Side-chain substitutions in a minibinder against an Aeromonas Inovirus Gp2 family protein

The starting design is a 64-residue minibinder that lays its second and third helices against an Inovirus Gp2 family protein from Aeromonas. All structures and effects on binding described here come from computational prediction, not from laboratory measurement.

Target sequence: MAVIENSSREYLTPNFEYGGYYWPVISRYQIRKDIMHGIFKLLGQFYEKSSKLIAIRLELKMKQWSQDNQHVGHFFKQLKRKLFKHYGHCYHGYIWVREQNHATAQHYHTALLVDGHKVRHSNTIKQLAKCIWQHGYLSLPKCPFYRVHRSQIQRFQALIYRLSYLAKAETKGDRPPAVKDYQISRCIRGQ

Starting binder sequence: DFEEVVKILKKMNSKDLNTVLGFVVHYIAKNGGADDVPFMLEVFEAIAQLLDENDDKEEARRRQ

This is the structural model for those sequences.
């Protein structure tokens, strides 16, 4: 009963407000506005360049704790190179969020957005990502792919809900205060 | 029953599937602690998969 009442109070502003609209977001967590605004900005930039996107969720786990985020930065830098080698110019963007909770090393919740006109097989991107991530384990959550044309409002709302998981406020961890706990790219052409 | 729901969803066109998707995602967002949310998440994923399959069929038809 109390949990349901608290969930109801969390729904008094039932969705996340952005751009004059209310968007469905995960409701079990407090939502960080800075991350959500970055997600919306990236999606807007992406759809200015391409009418169709594929969103791919990737989980990157570190084997050993590190203070900085150099390995995840290197991962997306190398992924950009491999996307260009495989697809040529391919609009893409990424989000990563650092979290640790009770684990001995940090992990990264990530999403890759790629041009749906260029990418036809999700398996290629999975293989490329697995080859790059050598600092621990890569896994994919259930149903890691989602196709969204910019005219498909319900699918876009569903995409916002899925990506809002990355915007959840985390419990305070052992991460040093000066270390970034997220990064959101701009839309990248892949050169 | 999930299998019964899937049978119903498979009979829907993409317009109706998108409408149901909208209702399901807003329900889950509003009712995050409710006991039926795990079931509704299964429904959400089933609709998304059916929509992707319909998109694939439409692309294949256009290439003929």
């Amino acid at each position: 009963m109390a949990v349901i009442e608290n969930s109801s109070r969390e729904y008094l502003t039932p969705n996340f407000e952005y751009g004059g609209y209310y968007w469905p977001v995960i409701s079990r967590y407090q939502i960080r506005k800075d991350i959500m605004h970055g997600i919306f900005k990236l999606l807007g930039q992406f759809y200015e360049k391409s009418s169709k996107l594929i969103a791919i969720r990737l989980e990157l786990k570190m084997k050993q704790w590190s203070q900085d985020n150099q390995h995840v930065g290197h991962f997306f830098k190398q992924l950009k190179r491999k996307l260009f080698k495989h697809y040529g110019h391919c609009y893409h963007g990424y989000i990563w969020v650092r979290e640790q909770n009770h684990a001995t090393a940090q992990h990264y919740h990530t999403a890759l957005l790629v041009d749906g006109h260029k990418v036809r097989h999700s398996n290629t991107i999975k293989q490329l990502a697995k080859c790059i991530w050598q600092h621990g384990y890569l896994s994919l959550p259930k149903c890691p792919f989602y196709r969204v044309h910019r005219s498909q409002i319900q699918r876009f709302q569903a995409l916002i809900y899925r990506l809002s998981y990355l915007a959840k406020a985390e419990t305070k961890g052992d991460r040093p205060p000066a270390v970034k706990d997220y990064q959101i790219s701009r839309c990248i052409r892949g050169q | 029953d999930f299998e019964e729901v899937v049978k119903i969803l498979k009979k829907m066109n993409s317009k109706d599937l998108n409408t149901v998707l909208g209702f399901v995602v807003h329900y889950i967002a509003k009712n995050g602690g409710a006991d039926d949310v795990p079931f509704m998440l299964e429904v959400f994923e089933a609709i998304a998969q059916l929509l992707d399959e319909n998109d694939d069929k439409e692309e294949a038809r256009r290439r003929q």

On binder helix 2, Leu21, Val25, Ile28 and Ala29 cover a surface formed by the target's Pro24 and the helix bearing Arg155, Ala158 and Tyr161. Binder helix 3 sets Phe44 and Ala48 against that helix and a neighbouring strand, while its acidic side chains pair with target Arg147, Arg155 and Arg162. Each variant is made from the best design so far, which I call the template.

Glu45Ser changes a helix 3 glutamate that lies against target Cys143 and forms a salt bridge with Arg162. The substitution is predicted to be strongly unfavourable for binding. No reliable placement of the binder emerges, so there are no new contacts to inspect. The missing carboxylate is a plausible cause, and the template keeps its glutamate.

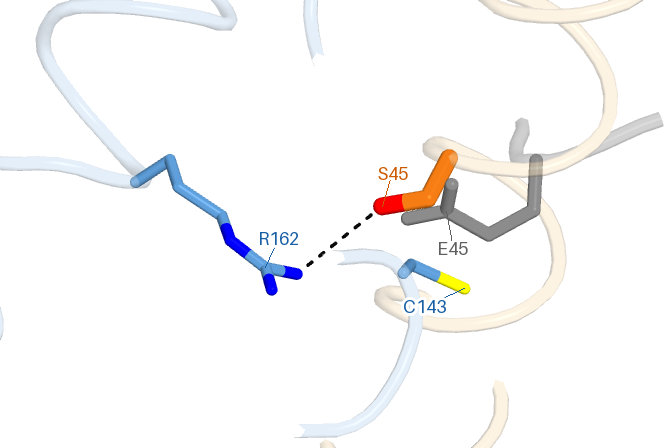
Glu45Ser, with the old side chain in gray, the new one in orange, and target Cys143 and Arg162 in blue. Each close-up shows one of several predicted models, with close polar atoms joined by dashes; some don't hold up in repeat predictions, and the text doesn't count them.

Ala48Met lengthens a helix 3 side chain that touches target Tyr146. As a variant of the template, it is predicted to be a stronger binder. Methionine keeps the tyrosine contact and reaches target Ala158, while binder Leu21 picks up target Gln154. The flexible, nonpolar chain probably fills space that alanine leaves open between strand and helix. Met48 is carried forward.

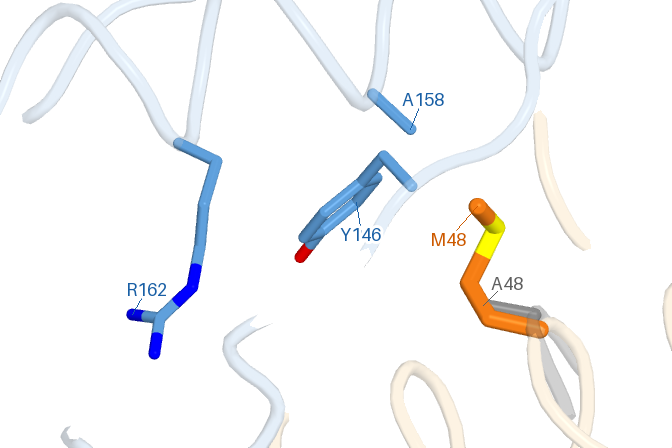
Ala48Met with target Tyr146, Ala158 and Arg162.

Ile28Leu exchanges one isomer for another on helix 2, where isoleucine rests against target Tyr161. Under this variant, interaction with the target is expected to be favoured. Leucine meets the same ring; elsewhere, binder Glu45 gains a hydrogen bond to target Tyr146 and binder His26 loses contact with target Gln157. Moving the branch away from the backbone may suit both the helix and the fit against the tyrosine. Leu28 joins the template.

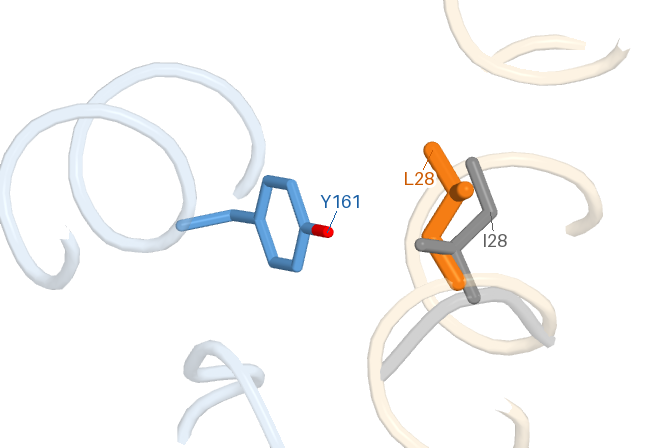
Ile28Leu beside target Tyr161.

Ala29Leu enlarges the next residue, which in the starting complex sits against target Pro24 and Tyr161 and hydrogen-bonds through its backbone to Ser27. In this variant, the modelled interaction is greatly weakened. The prediction no longer settles on a dependable complex. I suspect there is room for a methyl group here and little more. Alanine stays.

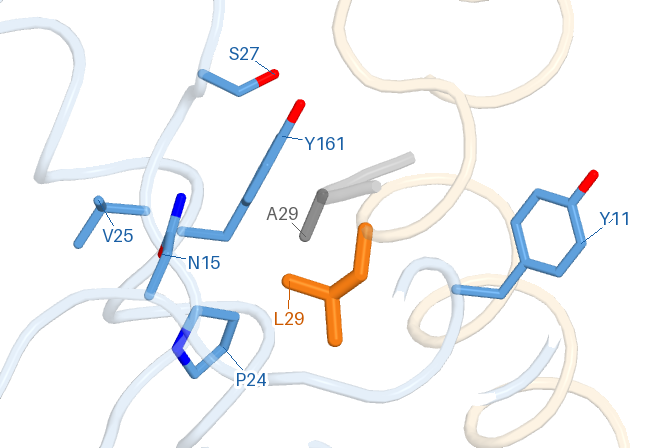
Ala29Leu among target Tyr11, Asn15, Pro24, Val25, Ser27 and Tyr161.

Gly33Gln+Asp55Gly alters a loop glycine that grazes target Arg28 and a helix 3 aspartate paired with target Arg155. For this combination, the computed binding verdict is unfavourable. Gln33 makes fuller contact with Arg28, but Gly55 loses the salt bridge and only brushes target Arg147, from which binder Asp52 loses its backbone hydrogen bond and packing. Removing a charge pair, putting glycine in a helix or taking it from a loop could each be responsible. Neither substitution is kept.

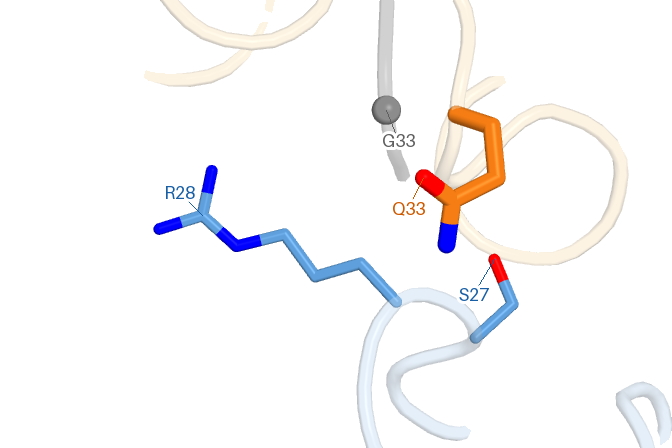
Gly33Gln near target Ser27 and Arg28.

Glu45Asp shortens the acid that now touches target Cys143 and Tyr146 and hydrogen-bonds to the latter. It is predicted to be favourable for binding. Aspartate retains the Cys143 contact and the hydrogen bond. The backbone of binder Leu51 gains a hydrogen bond to target Arg155, although binder Val25 and Asp52 give up some contacts. Taken with the serine result, this suggests that the site wants a carboxylate and accommodates the shorter one more easily. Asp45 enters the template.

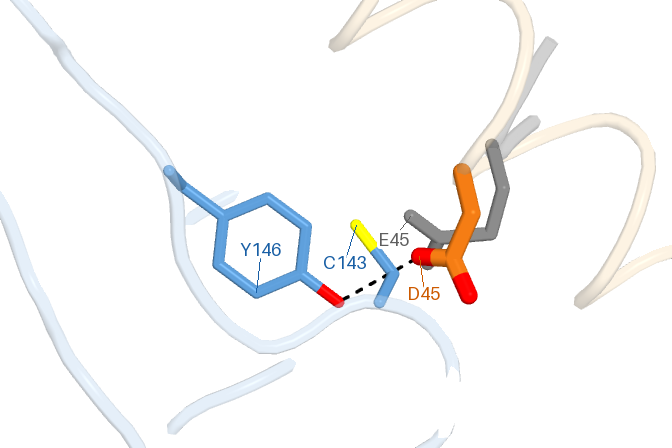
Glu45Asp with target Cys143 and Tyr146.

Leu28Ile+Glu42Arg restores isoleucine against target Tyr161 and reverses the charge of a helix 3 glutamate paired with target Lys142. Relative to the template, this is predicted to be a much weaker binder. Ile28 still touches the tyrosine, but Arg42 now puts a positive charge beside the lysine. Isoleucine has already ranked below leucine, and repulsion probably adds to that cost, though the arginine is not tested alone. The template is unchanged.

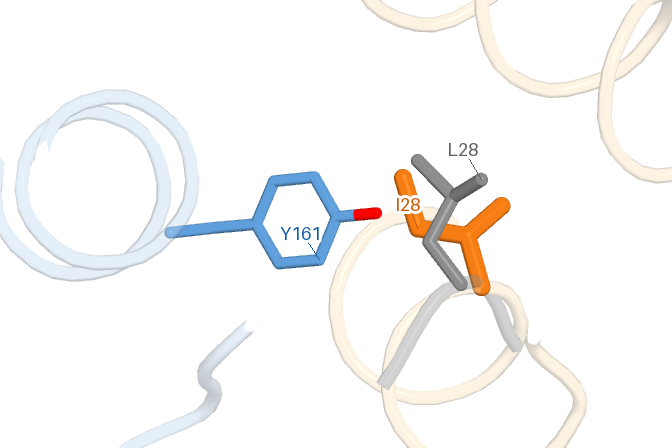
Leu28Ile beside target Tyr161.

Leu28Phe+Phe44Glu changes the same leucine along with a helix 3 phenylalanine nestled among target Tyr146, Ala158 and Arg162. Under this variant, interaction is expected to be heavily disfavoured. The binder shifts on the target. Phe28 still meets Tyr161, while Glu44 touches and hydrogen-bonds to Tyr146 but leaves Ala158 and Arg162. Binder Met48 also loses Ala158. A charge in a largely nonpolar patch and extra bulk at position 28 are both plausible causes, and neither change is retained.

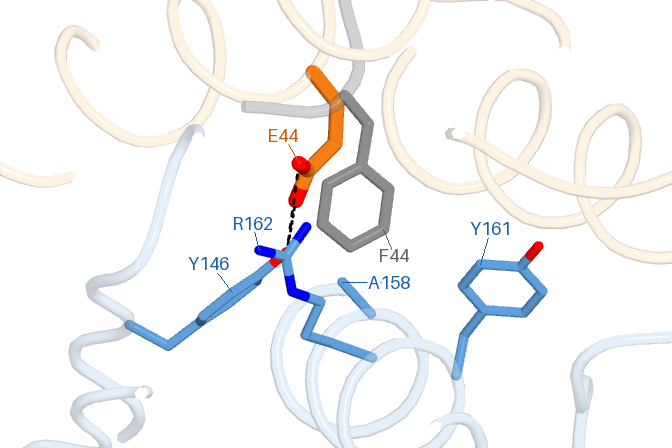
Phe44Glu with target Tyr146, Ala158, Tyr161 and Arg162.

Leu51Phe replaces a helix 3 leucine that lies along target Arg155 and hydrogen-bonds to it through the backbone. Here the modelled interaction is sharply weakened. The ring still touches the arginine, but the hydrogen bond disappears, as do binder Met48's contact with Arg155 and binder Asp45's hydrogen bond to target Tyr146. A rigid ring may disturb how the whole helix seats. Leucine remains.

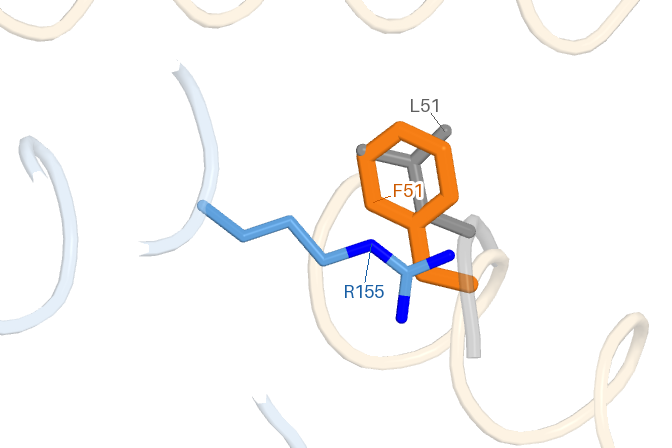
Leu51Phe beside target Arg155.

Leu41Glu+Phe44Met changes two helix 3 residues: a leucine that only skims target Tyr161 and Tyr165, and the phenylalanine against Tyr146, Ala158 and Arg162. For this pair, the predicted binding verdict is favourable. Glu41 lies against Tyr161 and Tyr165, hydrogen-bonds to both and forms a salt bridge with Arg162. Met44 touches Ala158 and Tyr161, and binder Asp45 also gains a salt bridge to Arg162. The polar network is an attractive explanation, but its share cannot be separated from the methionine's. Both substitutions are carried forward.

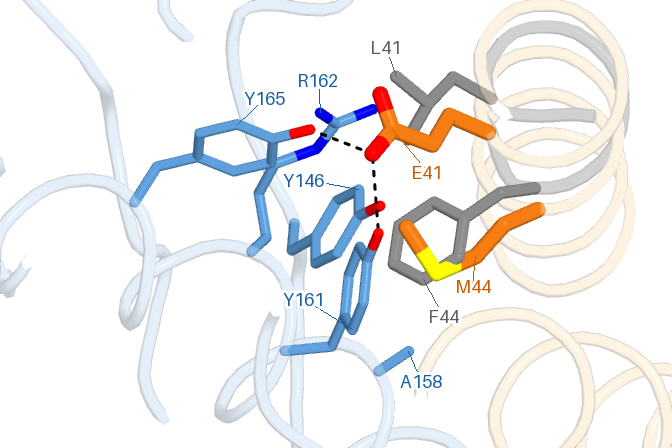
Leu41Glu+Phe44Met with target Tyr146, Ala158, Tyr161, Arg162 and Tyr165.

Leu51Lys puts a basic side chain where leucine touches target Arg155. It is predicted to be neutral for binding. Lysine maintains the contact despite bringing like charges together. Its flexible methylene chain may stand in for leucine, as a phenyl ring apparently cannot, while the amino group stays solvated. The template keeps Leu51.

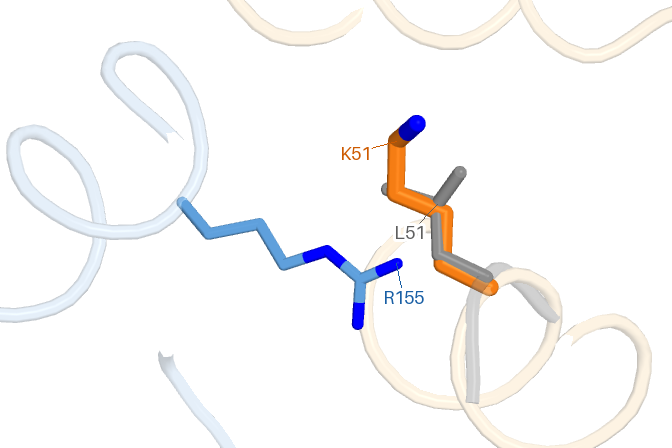
Leu51Lys beside target Arg155.

Asp56Tyr replaces a helix 3 aspartate that bridges target Arg120 and Arg147. The variant is computed to bind about as well as the template. Tyrosine gives up both salt bridges and leans on Arg120, while binder Gln49 gains a hydrogen bond to the backbone of target Phe145. The new contacts may roughly repay the lost ones. Asp56 is retained.

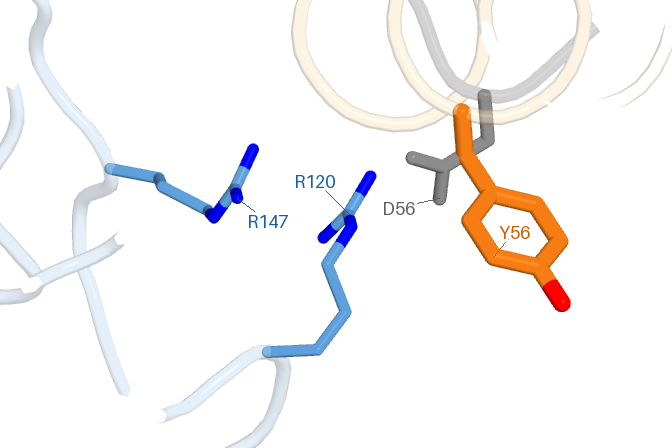
Asp56Tyr with target Arg120 and Arg147.

Glu41Asp shortens the acid that engages target Tyr161, Arg162 and Tyr165. Under this variant, interaction is expected to be essentially unaffected. Aspartate keeps the Tyr161 hydrogen bond and the Arg162 salt bridge but no longer reaches Tyr165. That suggests the first two partners matter more, although backbone hydrogen bonds to target Ser27 also rearrange. Glu41 stays.

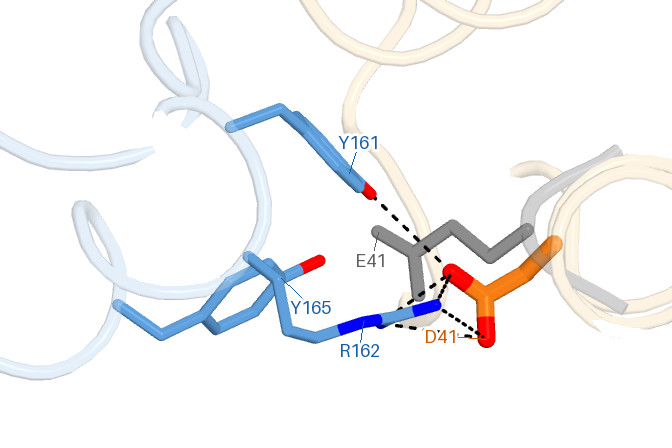
Glu41Asp with target Tyr161, Arg162 and Tyr165.

Leu28Trp puts an indole where leucine meets target Tyr161. In this variant, the predicted interaction is greatly weakened. Tryptophan touches and hydrogen-bonds to the tyrosine, but binder Glu41 loses its hydrogen bonds to both Tyr161 and Tyr165. The large ring seems to make its own contact at the expense of the neighbouring network, and leucine is kept.

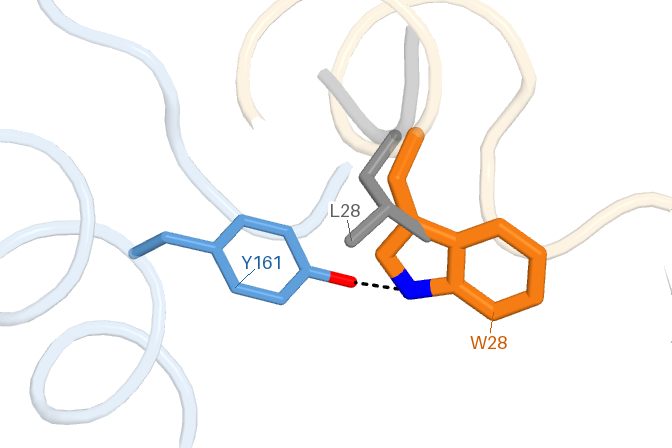
Leu28Trp beside target Tyr161.

Asp52Gln replaces a helix 3 aspartate that forms salt bridges with target Arg147 and Arg155 and a backbone hydrogen bond to Arg147. The computed binding verdict is neutral. Glutamine keeps that hydrogen bond, adds one to the backbone of Arg147, and lies along the target strand from Phe145 to Arg147. This closer fit probably offsets the lost charge pairs. The template retains Asp52.

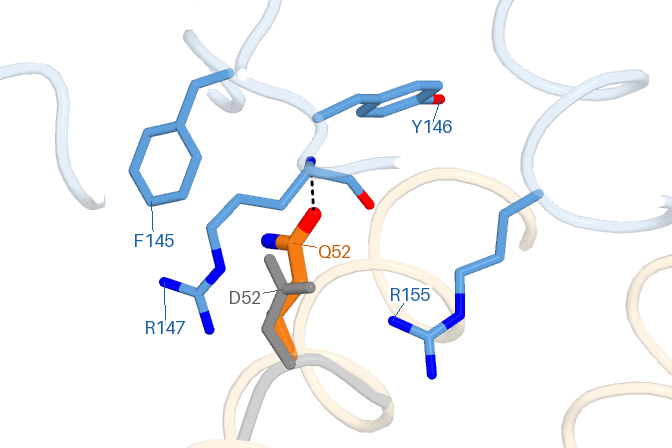
Asp52Gln with target Phe145, Tyr146, Arg147 and Arg155.

The best design of the series is therefore Ile28Leu+Leu41Glu+Phe44Met+Glu45Asp+Ala48Met. It is predicted to bind far better than the starting design, and its interface is modelled with confidence.

Final binder sequence: DFEEVVKILKKMNSKDLNTVLGFVVHYLAKNGGADDVPFMEEVMDAIMQLLDENDDKEEARRRQ

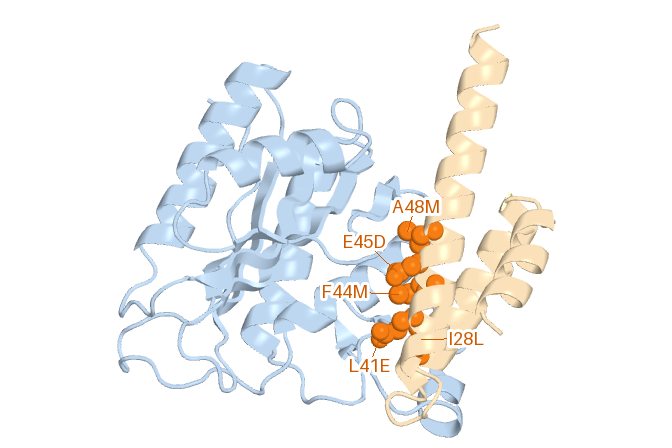
The whole final complex, with the target in pale blue, the binder in pale orange and the side chains that differ from the start as orange spheres.

Against this target, the predictions favour a closely fitted nonpolar centre bordered by acids. On binder helix 2, they prefer leucine at 28 against target Tyr161 and a small alanine at 29 beside target Pro24. On helix 3, they favour methionine at 48, spanning target Tyr146 and Ala158, and appear to want a nonpolar residue at 44. Position 45 needs a carboxylate near target Tyr146 and Arg162, preferably aspartate. With Met44 present, either acid serves at 41, facing target Tyr161 and Arg162. Farther along the helix there is more freedom: lysine at 51, glutamine at 52 and tyrosine at 56 are each tolerated singly.

The clearest things the predictions advise against are serine at 45 and bulk in the form of tryptophan at 28, leucine at 29 or phenylalanine at 51. Evidence from paired substitutions, which is less certain, also argues against a positive charge at 42 facing target Lys142, an acid at 44 and glycine at 55.